Engineer: The target is very-long-chain (3R)-3-hydroxyacyl-CoA dehydratase from Varroa.

Target sequence: MCKKEQSTFAKLYLTAYNGLQAASWSYVLIKSLSFMFEKQCYKGAFGNIELELGVAQTAGVMEVVHGVTGLVRANPLLTFIQMLSRIVVYWGILVAVPESRLQIGLPMLLVAWSIAEITRYLFYGLSLYNACPPILTWCRYSFFIILYPIGVSGELLSIYSALPYVKERGLFSINLPNPYNFSFDYHLVLVITMLIYLPGLPKLYSHMLSQRSKVLYPPKEKQ

Starting binder: DRKKMIKIMIEILREIKKAVKKEREERKENGDDDDDEEDDLKLLEELIEIFMKTLRIVLKFLSQQ

Predicted starting complex, target first:
Amino acid sequence: MCKKEQSTFAKLYLTAYNGLQAASWSYVLIKSLSFMFEKQCYKGAFGNIELELGVAQTAGVMEVVHGVTGLVRANPLLTFIQMLSRIVVYWGILVAVPESRLQIGLPMLLVAWSIAEITRYLFYGLSLYNACPPILTWCRYSFFIILYPIGVSGELLSIYSALPYVKERGLFSINLPNPYNFSFDYHLVLVITMLIYLPGLPKLYSHMLSQRSKVLYPPKEKQ
Amino acid sequence: DRKKMIKIMIEILREIKKAVKKEREERKENGDDDDDEEDDLKLLEELIEIFMKTLRIVLKFLSQQ
């Protein structure tokens, strides 16, 4: 959430950031849906919006910077964890492994990410001016009920589809011997990531349900 | 090797968990009762523990091969 008292420059910056991000994700959604509807197929959809998706997703990392600098009231490490999986899926999977674009997880994550991010950035932007309509607040705290399972499934399918190619090609892996006596096994890291999803995602989902309850049905004493 | 990588990851996460736990304790001592921030820090600590537990399971599996 944004700070209650912000300088004029901070408020203008956050308005521009949230507005541009909402517009970017809207463009990604519209272009992706138009492509898939016209072609009656999702194959090729990533190539159609690769640049725009990359810009929108990578620019989202600025929220970690916003938390570190105190520009917004958010824990930067928690924000980082929440963004990390999508950054890895975009750069480390979809960009790095073209074969990972050929499975149903791709349209799932395109739709789920876009709708969730449009909703979230509109919510943040309008909340700066206390102008958030009740329907948008409801969407911000309710869409995850459906979108989170869809998006997570799309991410897992994408990672899973990439695993044999990551292993075969040795992508991003550092093997011994080398001058620094250090090894890094990206294939193993991806397997571990998928395993962490299994208990971690229900925990995050429960947290979001708790936040929803607090926002939509607040205790009378907090009013 | 793979086991060394995982052990380093566990150690990093342990230090991060210590820092989060210290921050939660300091907020309690200062009388900070912001429920939203406490909920976020609690979630973060729980997520870090999940990461560490998962890594320990994988490390044990690799040691048995």

Analyst: All structures and binding outcomes here are computed, not measured.

Engineer: Binder D36 pairs with target K214, D40 touches L78, L47 touches K203 and L204, and F51 touches I196. If we change D to S at position 36, D to E at 40, L to E at 47 and F to M at 51, do we lose affinity?

Analyst: No, predicted affinity is about level, so the parent sequence stays. The salt bridge goes and binder E47 shifts to target G200, while E40 and M51 keep their predecessors' partners, perhaps preserving enough packing.

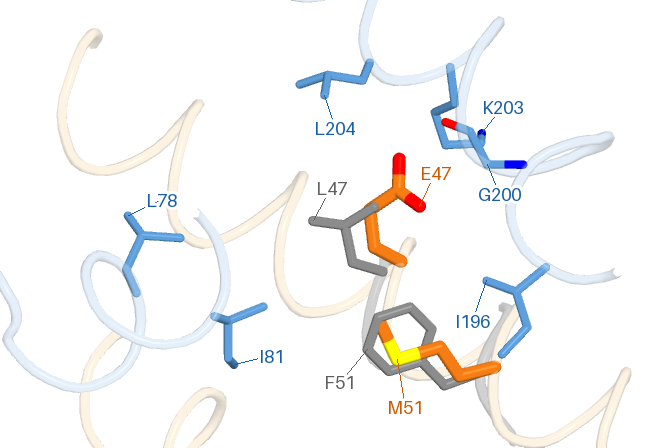
L47E and F51M near target I196, G200 and L204, with old side chains gray, new ones orange and target residues blue. Throughout, dashed lines are the polar contacts of just the one model drawn; the text counts only contacts that most of the models share.

Engineer: Binder D1 hydrogen-bonds through backbone to target S183, I8 has no steady partner, and E37 pairs with R73. Assume D to S at position 1, I to R at 8 and E to M at 37. Is binding predicted to drop?

Analyst: No, it's predicted to rise, and this becomes the parent sequence. Binder S1 keeps the bond, R8 stays free, M37 rests against target R73 and A74, and L41 reaches N75. Added packing may outweigh the lost salt bridge, though no replacement is isolated.

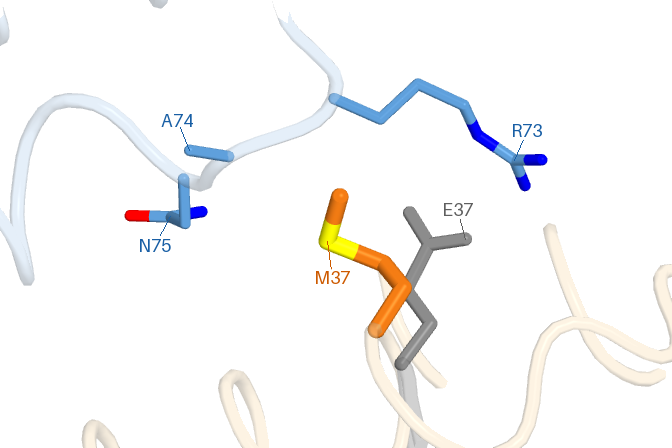
E37M beside target R73, A74 and N75.

Engineer: Binder D34 and M37 meet target R73, with M37 also touching A74; I50 covers P199, G200 and K203; T54 touches L195 and I196. How do D to E at position 34, M to I at 37, I to W at 50 and T to Y at 54 alter the interaction?

Analyst: The predicted interaction is greatly diminished, with no reliable placement of the binder. Two bulky rings may crowd the target helix.

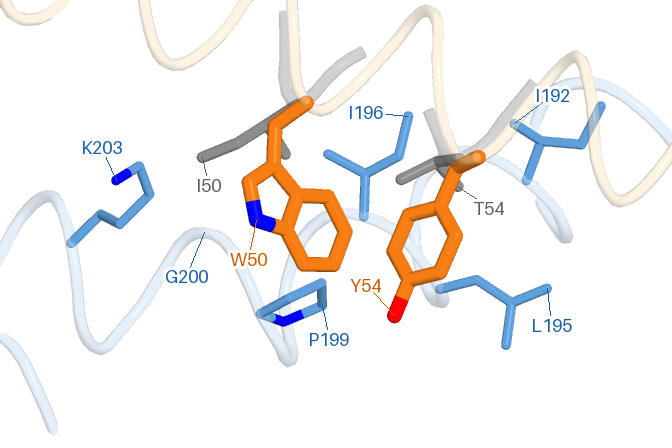
T54Y and I50W near target L195, I196 and P199.

Engineer: Binder R2 touches target D185 and L188, K42 is free, L44 touches L77 and L78, and E46 pairs with K203. With R to Q at position 2, K to E at 42, L to V at 44 and E to D at 46, do we lose affinity?

Analyst: No, predicted affinity holds, and the parent sequence stays. Binder Q2 hydrogen-bonds to target D185, V44 adds I81, and D46 keeps the salt bridge. The shorter side chains apparently still reach.

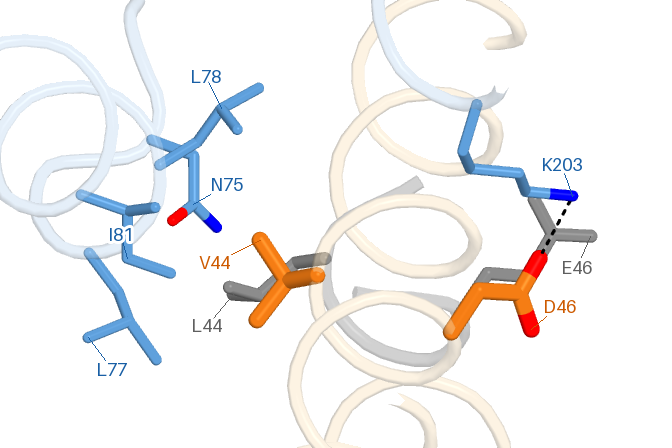
L44V and E46D near target L77, L78 and K203.

Engineer: Binder D35 grazes target K214 and K222, while L43 nestles among L78, K203, L204 and H207. Given D to W at position 35 and L to Q at 43, is binding predicted to drop?

Analyst: Yes, steeply. Binder W35 finds no steady partner, and Q43 retains only target H207. Its new hydrogen bond there probably cannot repay the lost nonpolar packing.

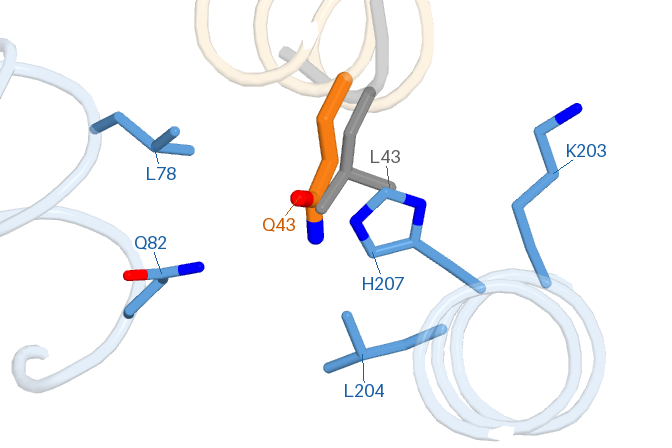
L43Q near target L78, L204 and H207.

Engineer: Binder L43 occupies that same pocket, L47 touches target L204, and T54 touches L195 and I196. What do L to Q at position 43, L to T at 47 and T to I at 54 do?

Analyst: They sharply weaken the predicted interaction, leaving no trustworthy pose. Making both leucines polar may strip the nonpolar cover from target L204.

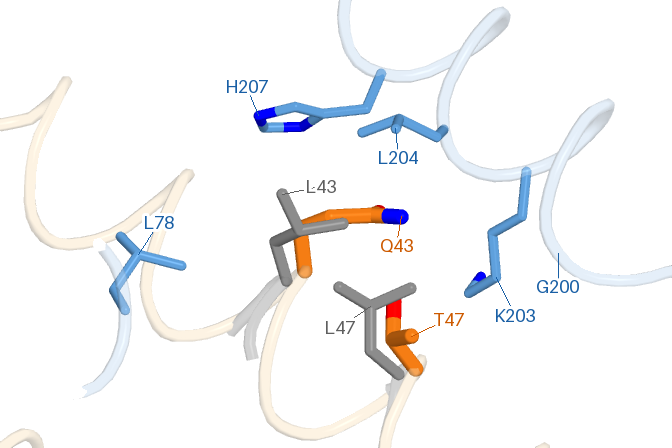
L43Q and L47T near target L78 and L204.

Engineer: From those same contacts, if we change the binder's L to E at position 43 and T to D at 54, do we lose affinity?

Analyst: Yes, predicted affinity falls heavily, and the binder's position is uncertain. Burying carboxylates against leucines and isoleucine would cost them their favorable contact with water.

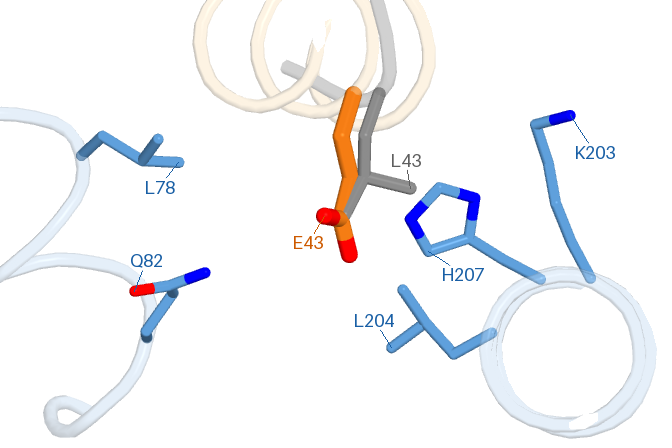
L43E near target L78, K203 and L204.

Engineer: Binder I6 touches target L188 and I192, and E46 pairs with K203. Assume I to R at position 6 and E to G at 46. Is binding predicted to drop?

Analyst: Yes, it's predicted to drop. Binder R6 has no steady contact, G46 loses the salt bridge, and S1, R2 and M5 each lose a partner. Arginine likely suits this greasy patch poorly, and glycine can destabilize a helix.

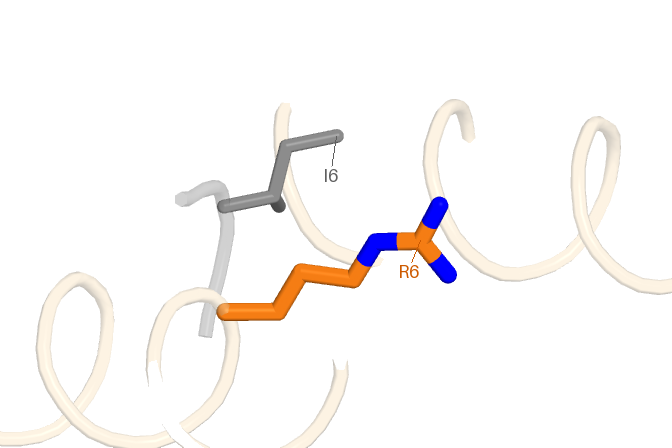
I6R, with the old binder laid onto the new pose and no target residue close enough to draw.

Engineer: Binder I6 touches target L188 and I192, E23 grazes N75, and I50 covers P199, G200 and K203. How do I to V at position 6, E to L at 23 and I to V at 50 alter the interaction?

Analyst: It is diminished in the prediction. Binder V6 only brushes its partners, L23 is free, and V50 loses target G200. Valine may be too short at either site.

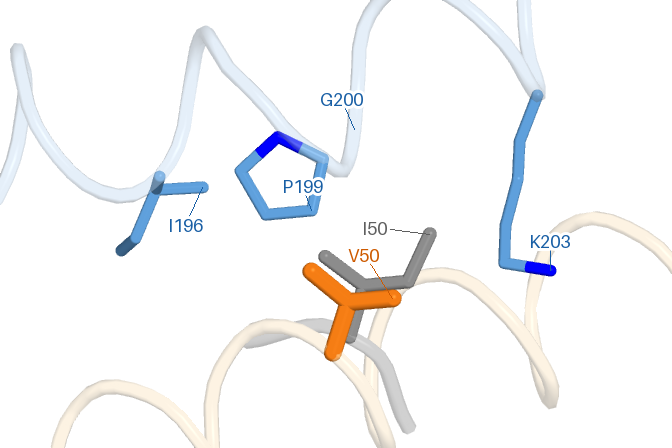
I50V near target P199, G200 and K203.

Engineer: Binder D36 grazes target K214, and I50 sits as before. If we change D to E at position 36 and I to L at 50, do we lose affinity?

Analyst: Yes, predicted affinity falls. Binder E36 is free and L50 keeps only target P199, although D40 gains a hydrogen bond to H207. Leucine matches isoleucine in size, so shape may matter.

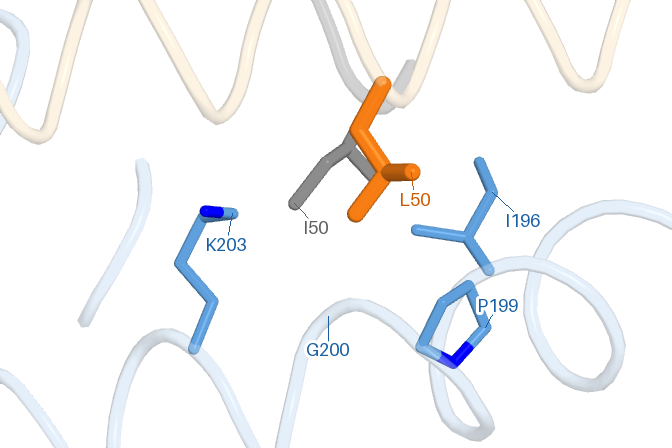
I50L near target P199, G200 and K203.

Engineer: Binder D34 pairs with target R73, L47 touches L204, and T54 touches L195 and I196. Given D to W at position 34, L to Q at 47 and T to M at 54, is binding predicted to drop?

Analyst: Yes, by a lot. Binder W34 loses the salt bridge, Q47 trades target L204 for a hydrogen bond to G200's backbone, and M54 loses L195. Any of these could contribute.

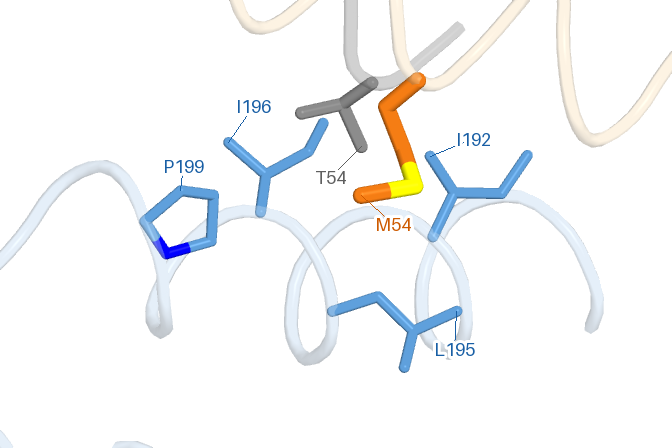
T54M near target L195 and I196.

Engineer: Binder D35 skims target K214 and K222, and L43 contacts L78, K203, L204 and H207. What do D to E at position 35 and L to Q at 43 do?

Analyst: They diminish the predicted interaction. Binder E35 forms a salt bridge with target K222, but Q43 loses L78 and K203. The drop is smaller than with W35, so that bridge may partly compensate.

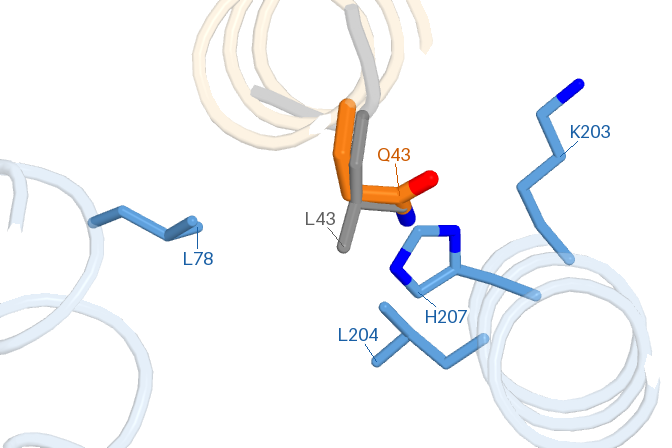
L43Q near target L78, L204 and H207.

Engineer: Binder L44 touches target L77 and L78, and F51 touches I81 and I196. If we change L to V at position 44 and F to M at 51, do we lose affinity?

Analyst: No, we gain predicted affinity, and this becomes the parent sequence. Binder V44 keeps both leucines, M51 keeps target I196, and S1 adds a hydrogen bond to S183. These contacts don't clearly explain the gain.

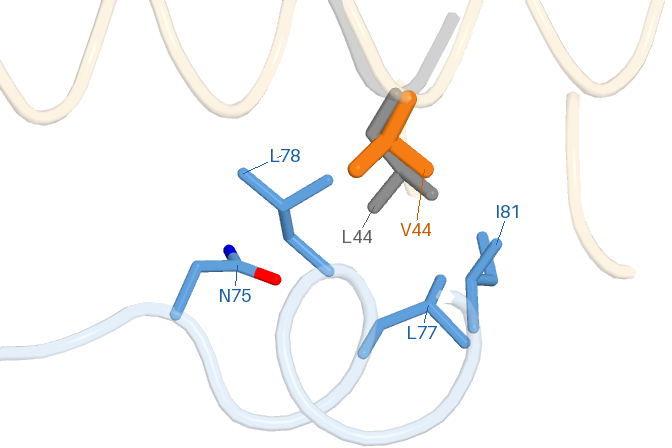
L44V near target L77 and L78.

Engineer: Binder L41 grazes target N75, V44 touches L77 and L78, and L55 touches I192. Assume L to I at position 41, V to A at 44 and L to F at 55. Is binding predicted to drop?

Analyst: No, it's predicted to stay about level, and the parent sequence stands. Binder I41 and F55 keep those partners, while A44 loses target L78. New packing by binder M9 and I16 may offset that.

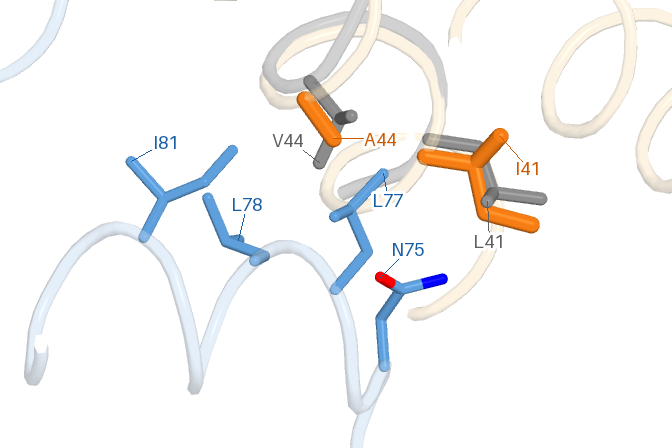
V44A and L41I near target N75, L77 and L78.

Engineer: Binder R2 touches target L188, K4 hydrogen-bonds to N181, E46 pairs with K203, and L55 touches I192. How do R to Q at position 2, K to M at 4, E to D at 46 and L to H at 55 alter the interaction?

Analyst: The predicted interaction is enhanced, giving a new parent sequence. Binder Q2 adds a hydrogen bond to target D185, M4 brushes L176, N181 and S183, and D46 and H55 keep their partners. Q2 and D46 appeared earlier without a gain, so the credit is unclear.

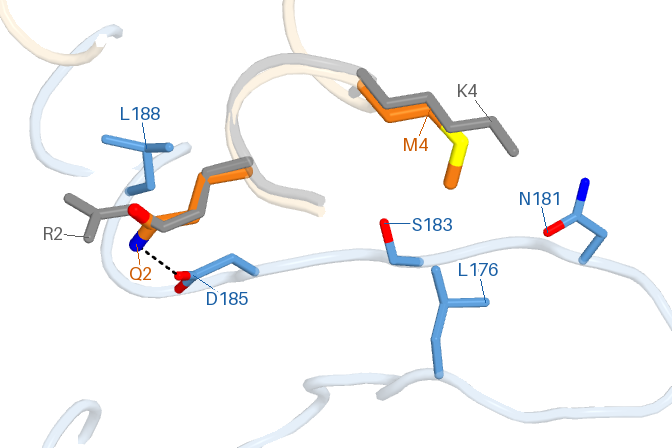
R2Q and K4M near target N181, D185 and L188.

Engineer: Binder M5 touches target F184, D185, L188 and V189, D39 pairs with K214, and D40 and L43 flank L78. With M to H at position 5, D to Y at 39, D to F at 40 and L to W at 43, do we lose affinity?

Analyst: Yes, predicted affinity plunges, and no dependable pose emerges. Three clustered rings may crowd the interface, and histidine may suit the largely nonpolar patch poorly.

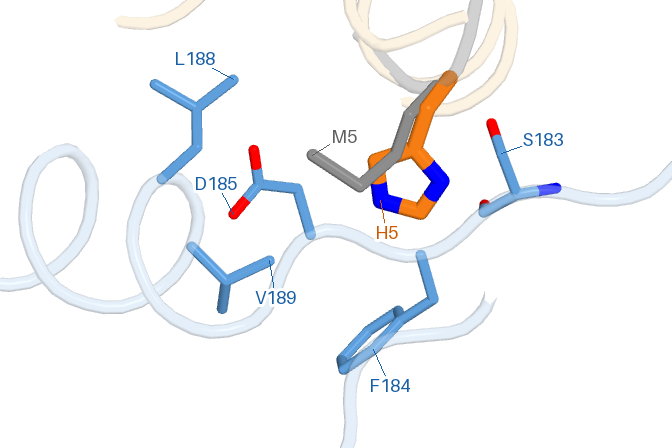
M5H, laid onto the earlier pose, near target F184, L188 and V189.

Engineer: Binder V20 and I48 graze target L77, L47 touches K203 and L204, and M51 touches I81 and I196. Given V to F at position 20, L to F at 47, I to P at 48 and M to V at 51, is binding predicted to drop?

Analyst: Yes, severely. Binder F20 rests on target L77, F47 shifts to I81, V51 keeps only I196, and P48 is free. Proline may also kink the binder's second helix.

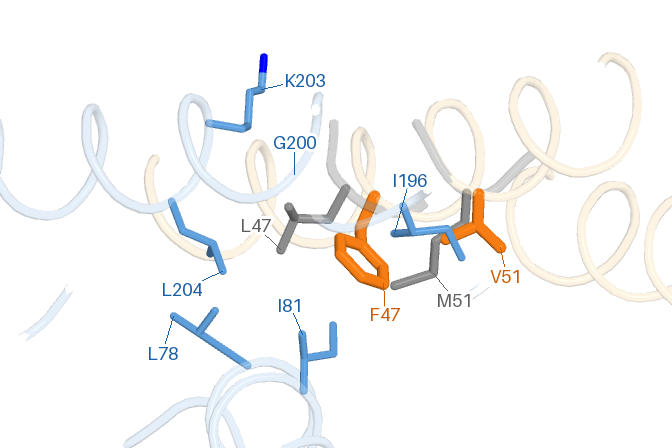
L47F and M51V near target I81, I196 and L204.

Engineer: Which candidate is best overall, and what does this target want?

Analyst: The best carries binder S1, Q2, M4, R8, M37, V44, D46, M51 and H55, and is predicted to bind far better than the start.

Its sequence: SQKMMIKRMIEILREIKKAVKKEREERKENGDDDDDMEDDLKLVEDLIEIMMKTHRIVLKFLSQQ

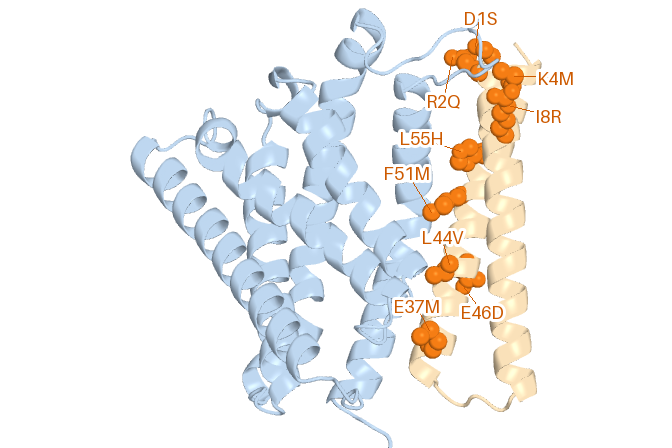
The final complex, target pale blue and binder pale orange, with changed side chains as orange spheres.

Analyst: The predictions favor a close-fitting, mostly nonpolar face: binder M5 and I6 at target L188, L43 between L78 and L204, I50 over P199, and compact T54 against L195 and I196. Every candidate altering these fares worse, though always with accompanying replacements.

Binder positions 44 and 51 suit valine and methionine, 47 usually does best as leucine, and 55 accepts leucine, phenylalanine or histidine. Around that face, the favored design pairs acidic binder residues with target R73, K203, K214 and K222, and Q2 with D185. The predictions argue against polar or charged side chains at 6 and 43, bulky rings at 43, 50 and 54, and probably proline within the second helix.